A surface made largely of loops, with oily side chains lying among charged ones and bare backbone groups, poses an awkward chemical problem: a binder has to make up for the water it displaces from each of them. The site considered here, on a bacterial DUF6881 domain-containing protein, was such a surface, and the binder was an 89-residue miniprotein. Every structure and binding outcome described here was predicted by computation, and none was measured.

Target sequence: MESDIEYIQLFMEYESDDMPVVYFYEVDLKDNRFALREMEIFADRTVKIENDLYRDVIEVCPIPTVDEFNAKVWGEGFYATIISREEFDEIWNTRIYCGSLAAV

Starting binder sequence: FRKKVDMEVLVAAQGRPGYIEFTPNFGVLVEDGKVTVFAVQEEDGRPVAYASTFAVTESAVERLVMLAERHGAPDVAAIRRRLEELKRR

Co-folded model of the target and the binder:
């Protein structure tokens, strides 16, 4: 178990079809929970990696814990789980996501 | 992730000695080993303030300096010096 890095899968229910429905974060636990890598999955299963984590202010903001997401601190439409590095890296390297598009 | 805050919270922060304005819509307050980032966005024609708070570490300072530069702050060198000064307190 890696105590310094955490991988989060986040499902997000939005009213708009042009927003991501699943987010993936690689989180640096020793550095304010800043994201090291981020991926966005759209409803058509398009995978978008974020190559520029400094493009706006949100990239400085810490990533919440799974418990915070699931306690709905950030809204009712969020649901998060911990995933493995291997699961994260497979999607990152292949740009293919075959998992769920919603928390069921 | 950032939280919506009342504009009065931002105005109060702007009056404190540890506040640094990067641009009119982007600034930070450094107090007690923490930095609170404030951003103002327009939503439905009205300004809305957002904030997020984290530890003022070397990595946090570097991220803030890069963001200040990215967003066109007029004197990034002065911002870096001020952040380093406030971090040491």

Each candidate was made from the best design so far, called the reference, and compared with it. The starting binder was the first reference.

With F1Y and K3I, the binder likely ranked below the reference. Its Phe1, in the N-terminal loop, had nestled among the target's Tyr25, Ile63, Pro64, Phe69, Trp74 and Phe78 and made a backbone hydrogen bond with target Pro62, while binder Lys3 lay against that same tryptophan. The candidate could not be placed reliably on the target, so neither the added hydroxyl nor the lost lysine could be singled out.

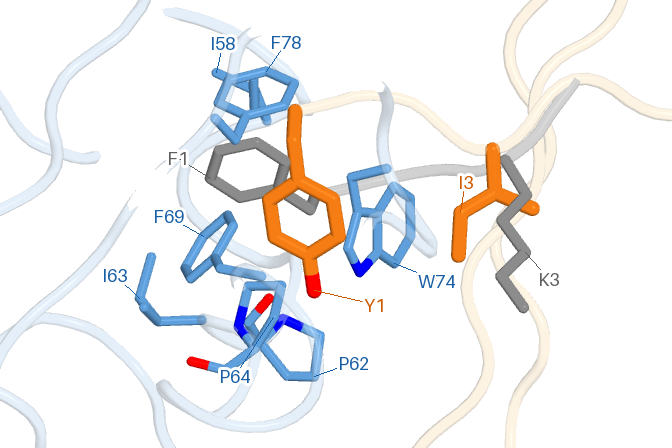
F1Y and K3I laid onto the reference pose, with old side chains gray, new ones orange and target residues, including Pro64, Phe69 and Trp74, blue. Here and below, any dashes link polar atoms that lie close in one sampled model; some don't hold up in repeat predictions, and the text doesn't count them.

Against the reference, F1P and H71Q were predicted to give a poorer binder. Proline removed the aromatic ring at position 1, whereas His71, in the binder's second helix, had only grazed the target's Arg55, Asp56 and Val57. The ring seemed the likelier loss, but no dependable binding mode emerged to support that inference.

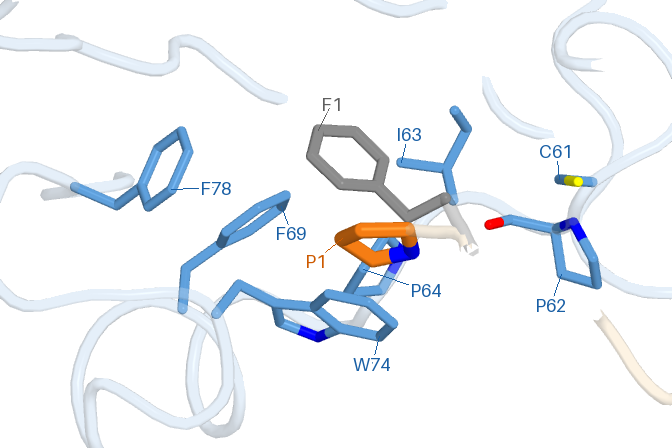
F1P laid onto the reference pose, near target Pro62, Pro64, Phe69 and Trp74.

With R70W, the modelled binder appeared to hold the target more tightly, and it became the reference. Arg70, in the binder's second helix, had formed a salt bridge with target Asp52 and had both touched target Tyr54 and hydrogen-bonded to its backbone. Tryptophan instead lay against the target's Arg55 and Asp56, while binder Phe26 and Leu67 lost touch with target Val57. Covering this loop with a broad ring may have been worth more than polar bonds that compete with water.

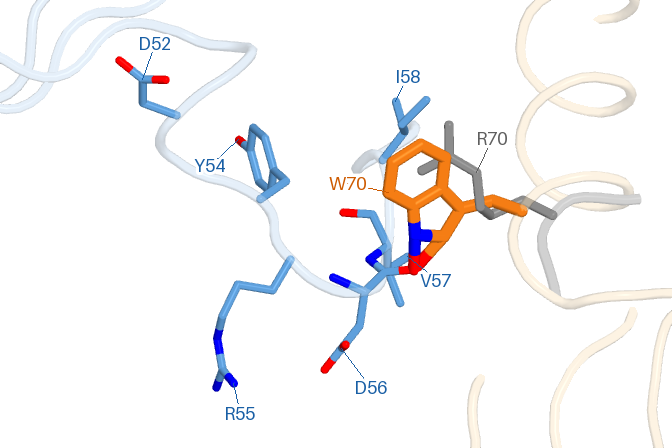
R70W beside target Asp52, Tyr54, Arg55 and Asp56.

With W70K, the binder likely fell below the new reference. Lysine formed a salt bridge with target Asp56 but gave up the contact with Arg55 beside it. The whole binder shifted, gaining contacts at the target's Val57, Ile58 and Cys61 backbone, while binder Arg2, Lys3 and Arg63 parted from target Cys61, Trp74 and Val60, respectively. A charge pair apparently did not make up for the ring.

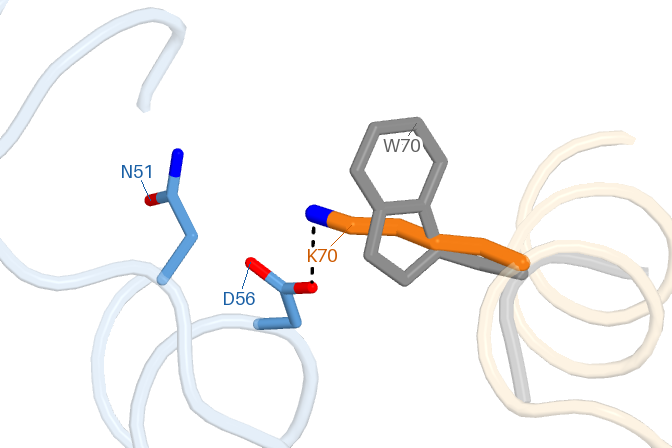
W70K near target Asn51 and Asp56, with the old binder laid onto the new pose.

F1H and A55N together were predicted to leave the binder far poorer than the reference. Histidine still met the target's Pro64 and Trp74 but not Phe69, and binder Arg2 came away from target Cys61. Position 55, on the binder's fourth strand, kept its backbone hydrogen bond to target Asn32. Suspicion therefore fell on the smaller, more polar ring, although the pair did not isolate it.

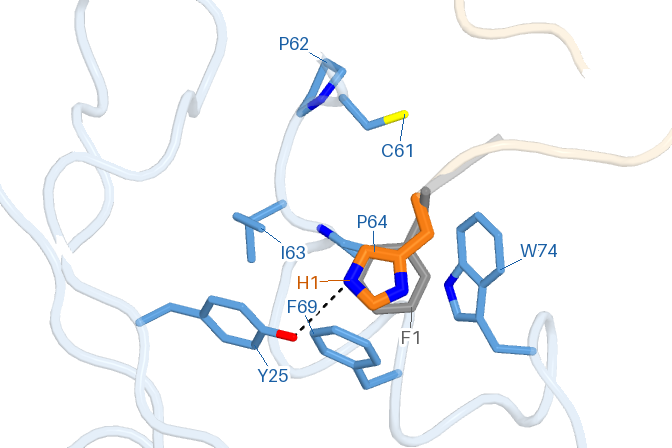
F1H among target Tyr25, Pro64, Phe69 and Trp74.

With R63A, the modelled binder appeared to bind far less tightly. From the second helix, its Arg63 had stretched along the target's Phe34 and Val60 and hydrogen-bonded to the backbone of target Ala35. Arginine offers both a long hydrocarbon stem and a hydrogen-donating tip. Alanine has neither, which may be why the candidate found no well-defined position on the target.

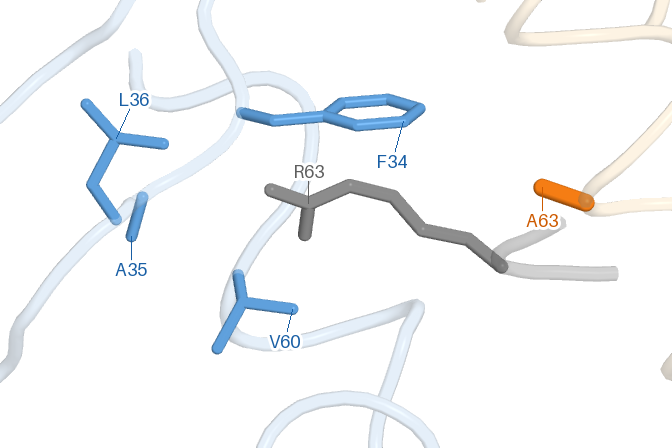
R63A beside target Phe34, Ala35, Leu36 and Val60.

With R2M, the binder likely ranked far above the reference, and the substitution was carried forward alongside R70W. Binder Arg2 had paired with target Glu59 and touched target Cys61. Methionine gave up the salt bridge and settled against the target's Val57, Ile58 and Cys61. Binder Phe26 and Ala39 also came into contact with target Val57, and binder Phe54 with target Cys61. A flexible, uncharged chain plausibly suited this oily patch and let the surrounding surfaces close together.

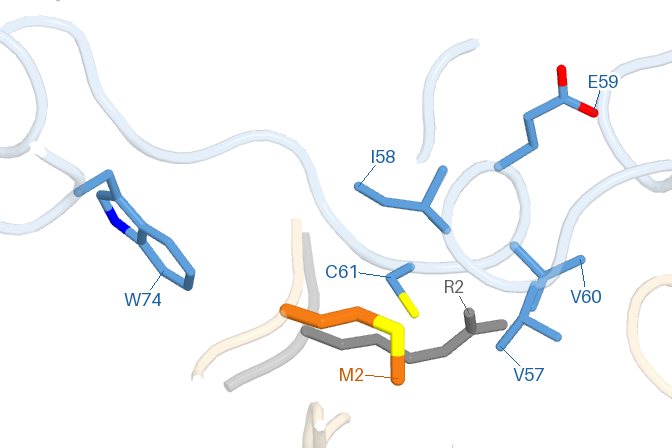
R2M beside target Val57, Ile58, Glu59 and Cys61.

Against this reference, R63Y was predicted to give a far poorer binder. Tyrosine reached the target's Tyr54, Val60 and Cys61 and bonded to the cysteine's backbone, but abandoned target Phe34 and Ala35. The binder's N-terminus gained backbone hydrogen bonds, yet its Phe1 lost target Ile63 and Phe78, and its Met2 lost target Cys61. The new bonds seemed a poor exchange for the original fit.

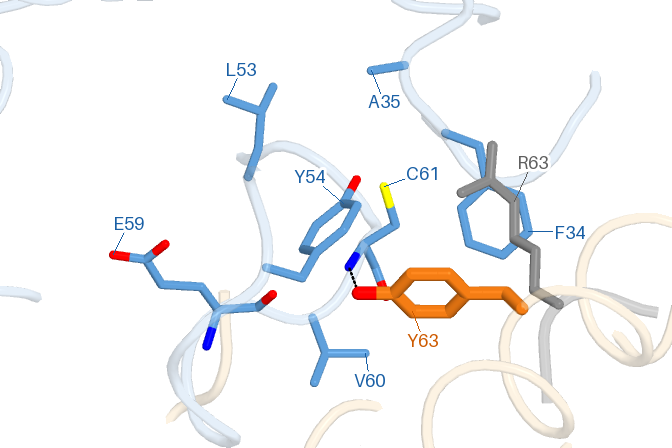
R63Y among target Phe34, Ala35, Tyr54, Val60 and Cys61.

With F26I and M66R, computed binding appeared tighter, and both substitutions joined the reference. Ile26, on the binder's second strand, touched target Val57 as phenylalanine had, and Arg66, on its second helix, rested on target Tyr54 as methionine had. Binder Leu67 lost a contact with target Asp56. Arginine can interact favorably with an aromatic ring, but the contacts did not explain the gain or show which substitution produced it.

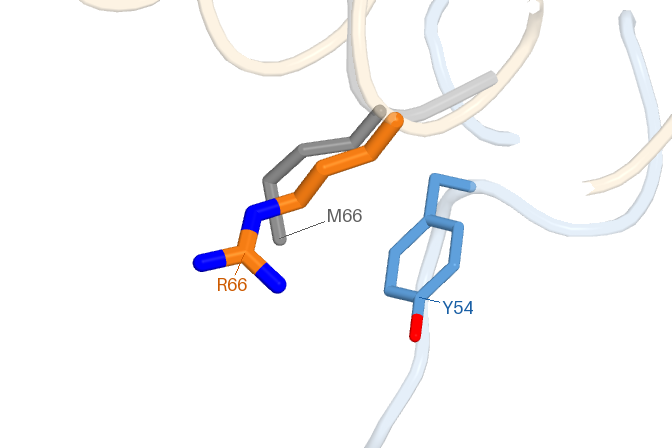
M66R beside target Tyr54.

With F1M and A55E, the binder likely ranked below the reference. Methionine retained the target's Pro64 and Trp74 but not Ile63, Phe69 or Phe78, and binder Lys3 slipped off the tryptophan. Glutamate kept the backbone bond to target Asn32 and also leaned against that residue, while binder Arg63 gained a bond to the backbone of target Glu59. The thinner packing at position 1 was the more plausible cost.

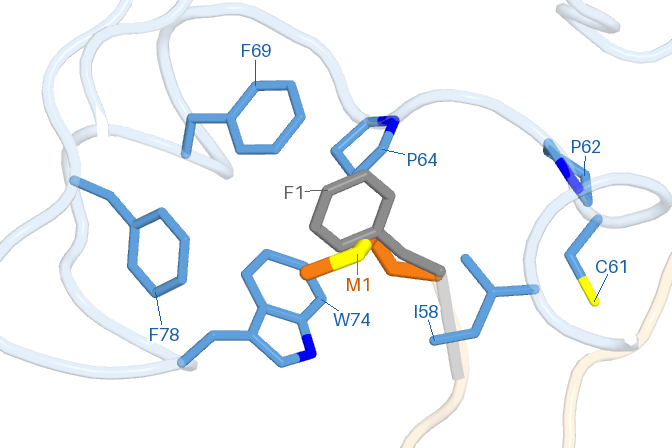
F1M among target Pro64, Phe69, Trp74 and Phe78.

The reversion W70R was predicted to leave the binder poorer. In this reference the tryptophan lay against the target's Tyr54 and Arg55. Arginine kept both contacts and restored the salt bridge to target Asp52, and binder Arg63 picked up target Tyr54 and the Glu59 backbone. The contacts alone did not account for the decline, but it agreed with the earlier preference for a large ring over a flexible cation.

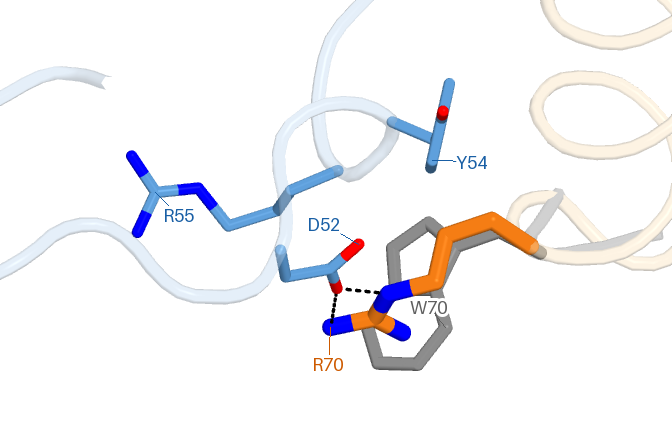
W70R beside target Asp52, Tyr54 and Arg55.

With F1I and K3I, the modelled binder appeared to hold the target far less tightly. Binder Ile1 preserved the backbone bond with target Pro62 but missed the target's Ile63, Phe69 and Phe78. Binder Ile3 made no lasting contact where lysine had lain along target Trp74. Oiliness alone seemed insufficient in this loop, perhaps because a short, branched side chain lacks the necessary reach.

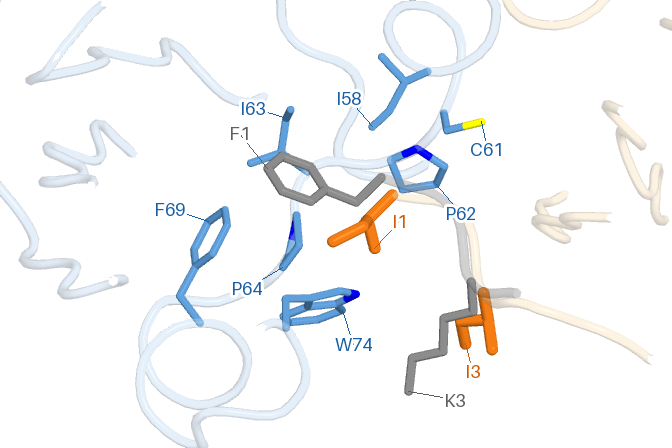
F1I and K3I near target Pro62, Ile63, Phe69 and Trp74.

With F54I and A60T, the binder likely placed below the reference. Phe54, on its fourth strand, had spanned the target's Asn32, Phe34, Cys61 and Pro62, and isoleucine let go of the cysteine. Binder Thr60 stayed against target Phe34 and added a hydrogen bond to target Asn32, while binder Arg63 bonded to the backbone of target Glu59. Either the missing ring or the extra bulk at position 60 could have outweighed these additions.

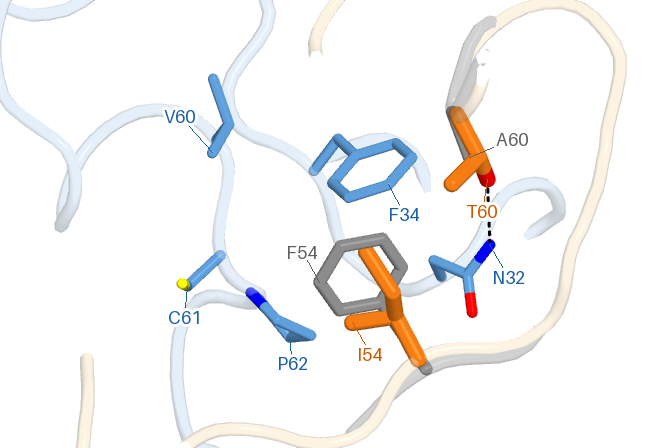
F54I and A60T among target Asn32, Phe34, Cys61 and Pro62.

Against the reference, F1N and A55T were predicted to weaken binding. The backbone hydrogen bonds at both positions survived, and binder Arg63 again reached the backbone of target Glu59. However, the small, polar asparagine lost the target's Ile63, Phe69 and Phe78, and binder Lys3 left target Trp74. An anchored backbone was apparently not enough without the side-chain packing around it.

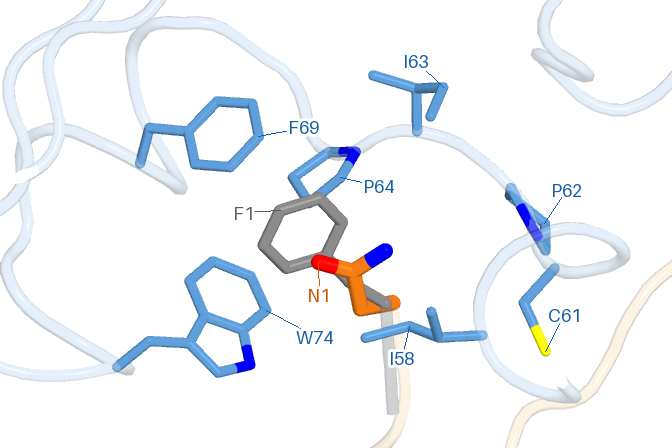
F1N near target Pro62, Ile63, Phe69 and Trp74.

With L67K, computed binding appeared far weaker. In this reference, binder Leu67 sat against Val57 and Val60 on a short target helix, and lysine kept only the contact with Val60. Bringing a charged amine to these valines probably carried a penalty for shedding water, in addition to the lost packing.

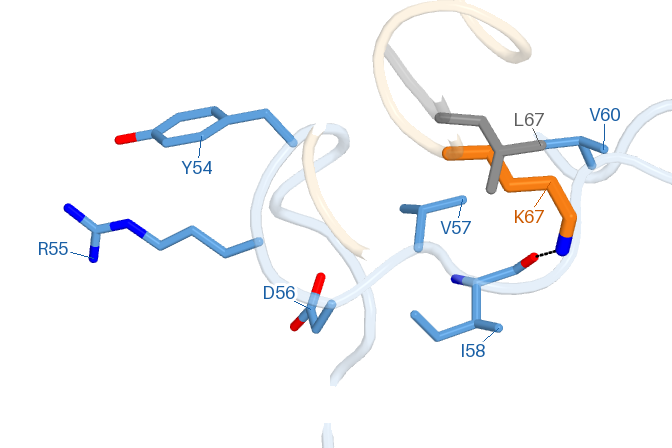
L67K beside target Tyr54, Asp56, Val57 and Val60.

With R63D, the binder likely ranked far below the reference, and its placement on the target became uncertain. Aspartate is too short to copy arginine's contacts with the target's Phe34 and Val60, and it cannot donate a hydrogen bond to the backbone of target Ala35. Its negative charge may also have been unwelcome on this acidic target.

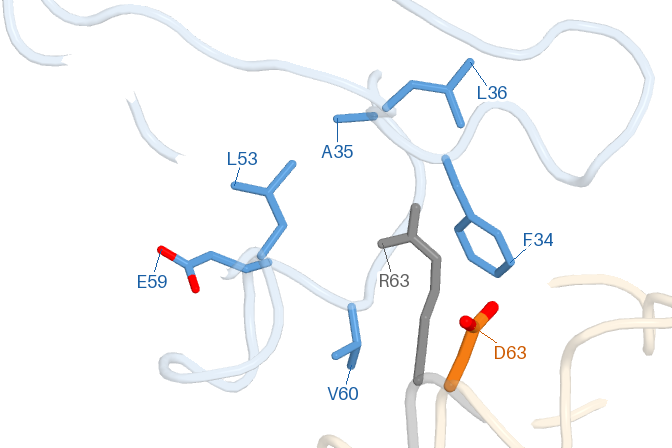
R63D laid onto the reference pose, near target Phe34, Ala35, Glu59 and Val60.

F1H on its own was predicted to make a far poorer binder. Histidine maintained the backbone bond with target Pro62 and the contacts with target Pro64 and Trp74, but lost the target's Ile63, Phe69 and Phe78. With no accompanying substitution, the decline could be assigned to position 1. This hydrophobic cluster appeared to need phenylalanine's larger, wholly nonpolar ring.

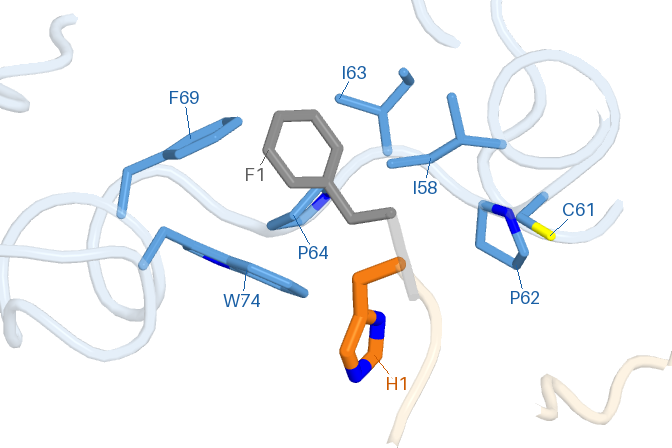
F1H beside target Ile63, Pro64, Phe69 and Trp74.

With F54M and L67V, the modelled binder appeared to bind much less tightly. Methionine kept the phenylalanine's partners on the target. The shorter valine still touched target Val60 but exchanged target Val57 for Tyr54, and binder Trp70 gained a hydrogen bond to the backbone of target Arg55. The lost valine contact echoed L67K, though removing the ring at position 54 may also have mattered.

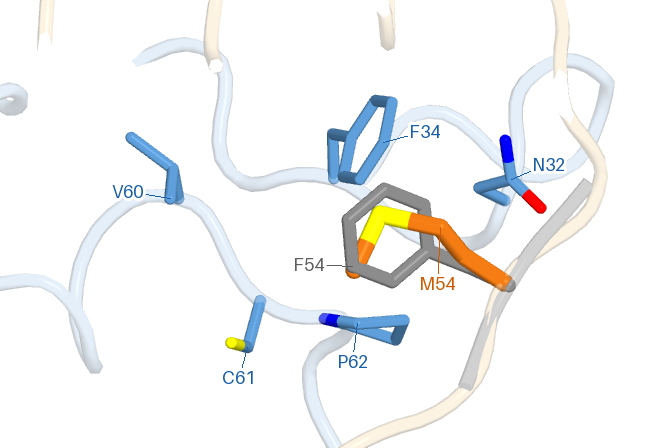
F54M among target Asn32, Phe34, Cys61 and Pro62.

With A55Y, the binder likely ranked alongside the reference, which was retained. Tyrosine made the same backbone hydrogen bond to target Asn32 as alanine and added no contact. Because this position engaged the target through its main chain, even a much larger side chain apparently made little difference.

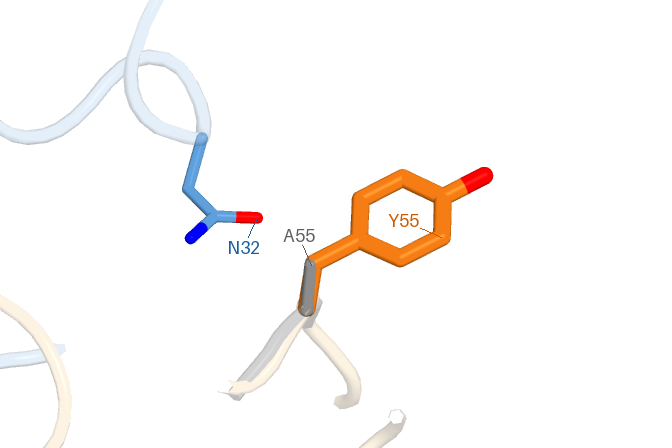
A55Y beside target Asn32.

The best design overall carried R2M, F26I, M66R and R70W. It was predicted to bind far better than the starting binder, and its interface was modelled with confidence.

Final binder sequence: FMKKVDMEVLVAAQGRPGYIEFTPNIGVLVEDGKVTVFAVQEEDGRPVAYASTFAVTESAVERLVRLAEWHGAPDVAAIRRRLEELKRR

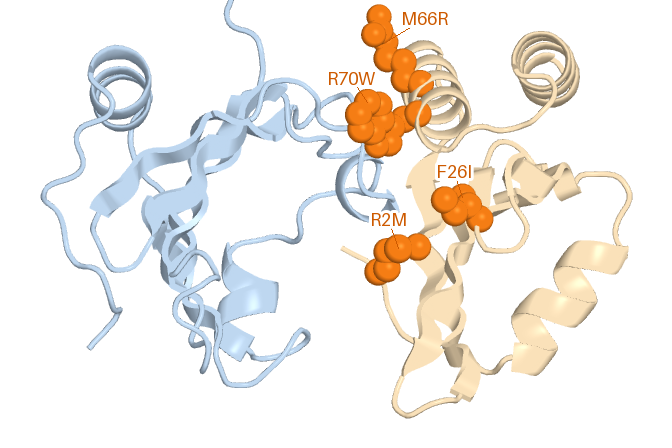
The whole final complex, with the target pale blue, the binder pale orange and the side chains that differ from the start as orange spheres.

Taken together, the predictions favored a binder whose N-terminal loop supplied well-fitted nonpolar side chains. Position 1 did best with phenylalanine, which reached the target's Ile63, Phe69 and Phe78 as well as Pro64 and Trp74. Position 2 did far better with methionine than arginine against target Val57, Ile58 and Cys61. Binder Lys3 lay along target Trp74, although its contribution was never isolated.

On the binder's second helix, the predictions favored arginine at 63 to link target Phe34, Val60 and the Ala35 backbone, leucine at 67 to cover target Val57 and Val60, and tryptophan at 70 against target Tyr54 and Arg55. Binder Ile26 and Arg66 were supported only as a pair, and the case for keeping binder Phe54 also rested on paired substitutions. Binder position 55 worked through its backbone and tolerated tyrosine.

The predictions argued against smaller or more polar residues at position 1, against alanine, aspartate or tyrosine at 63, and against lysine at 67. They also disfavored trading packing for a salt bridge at 2 or 70, where this target was expected to prefer an uncharged side chain lying closely against its surface.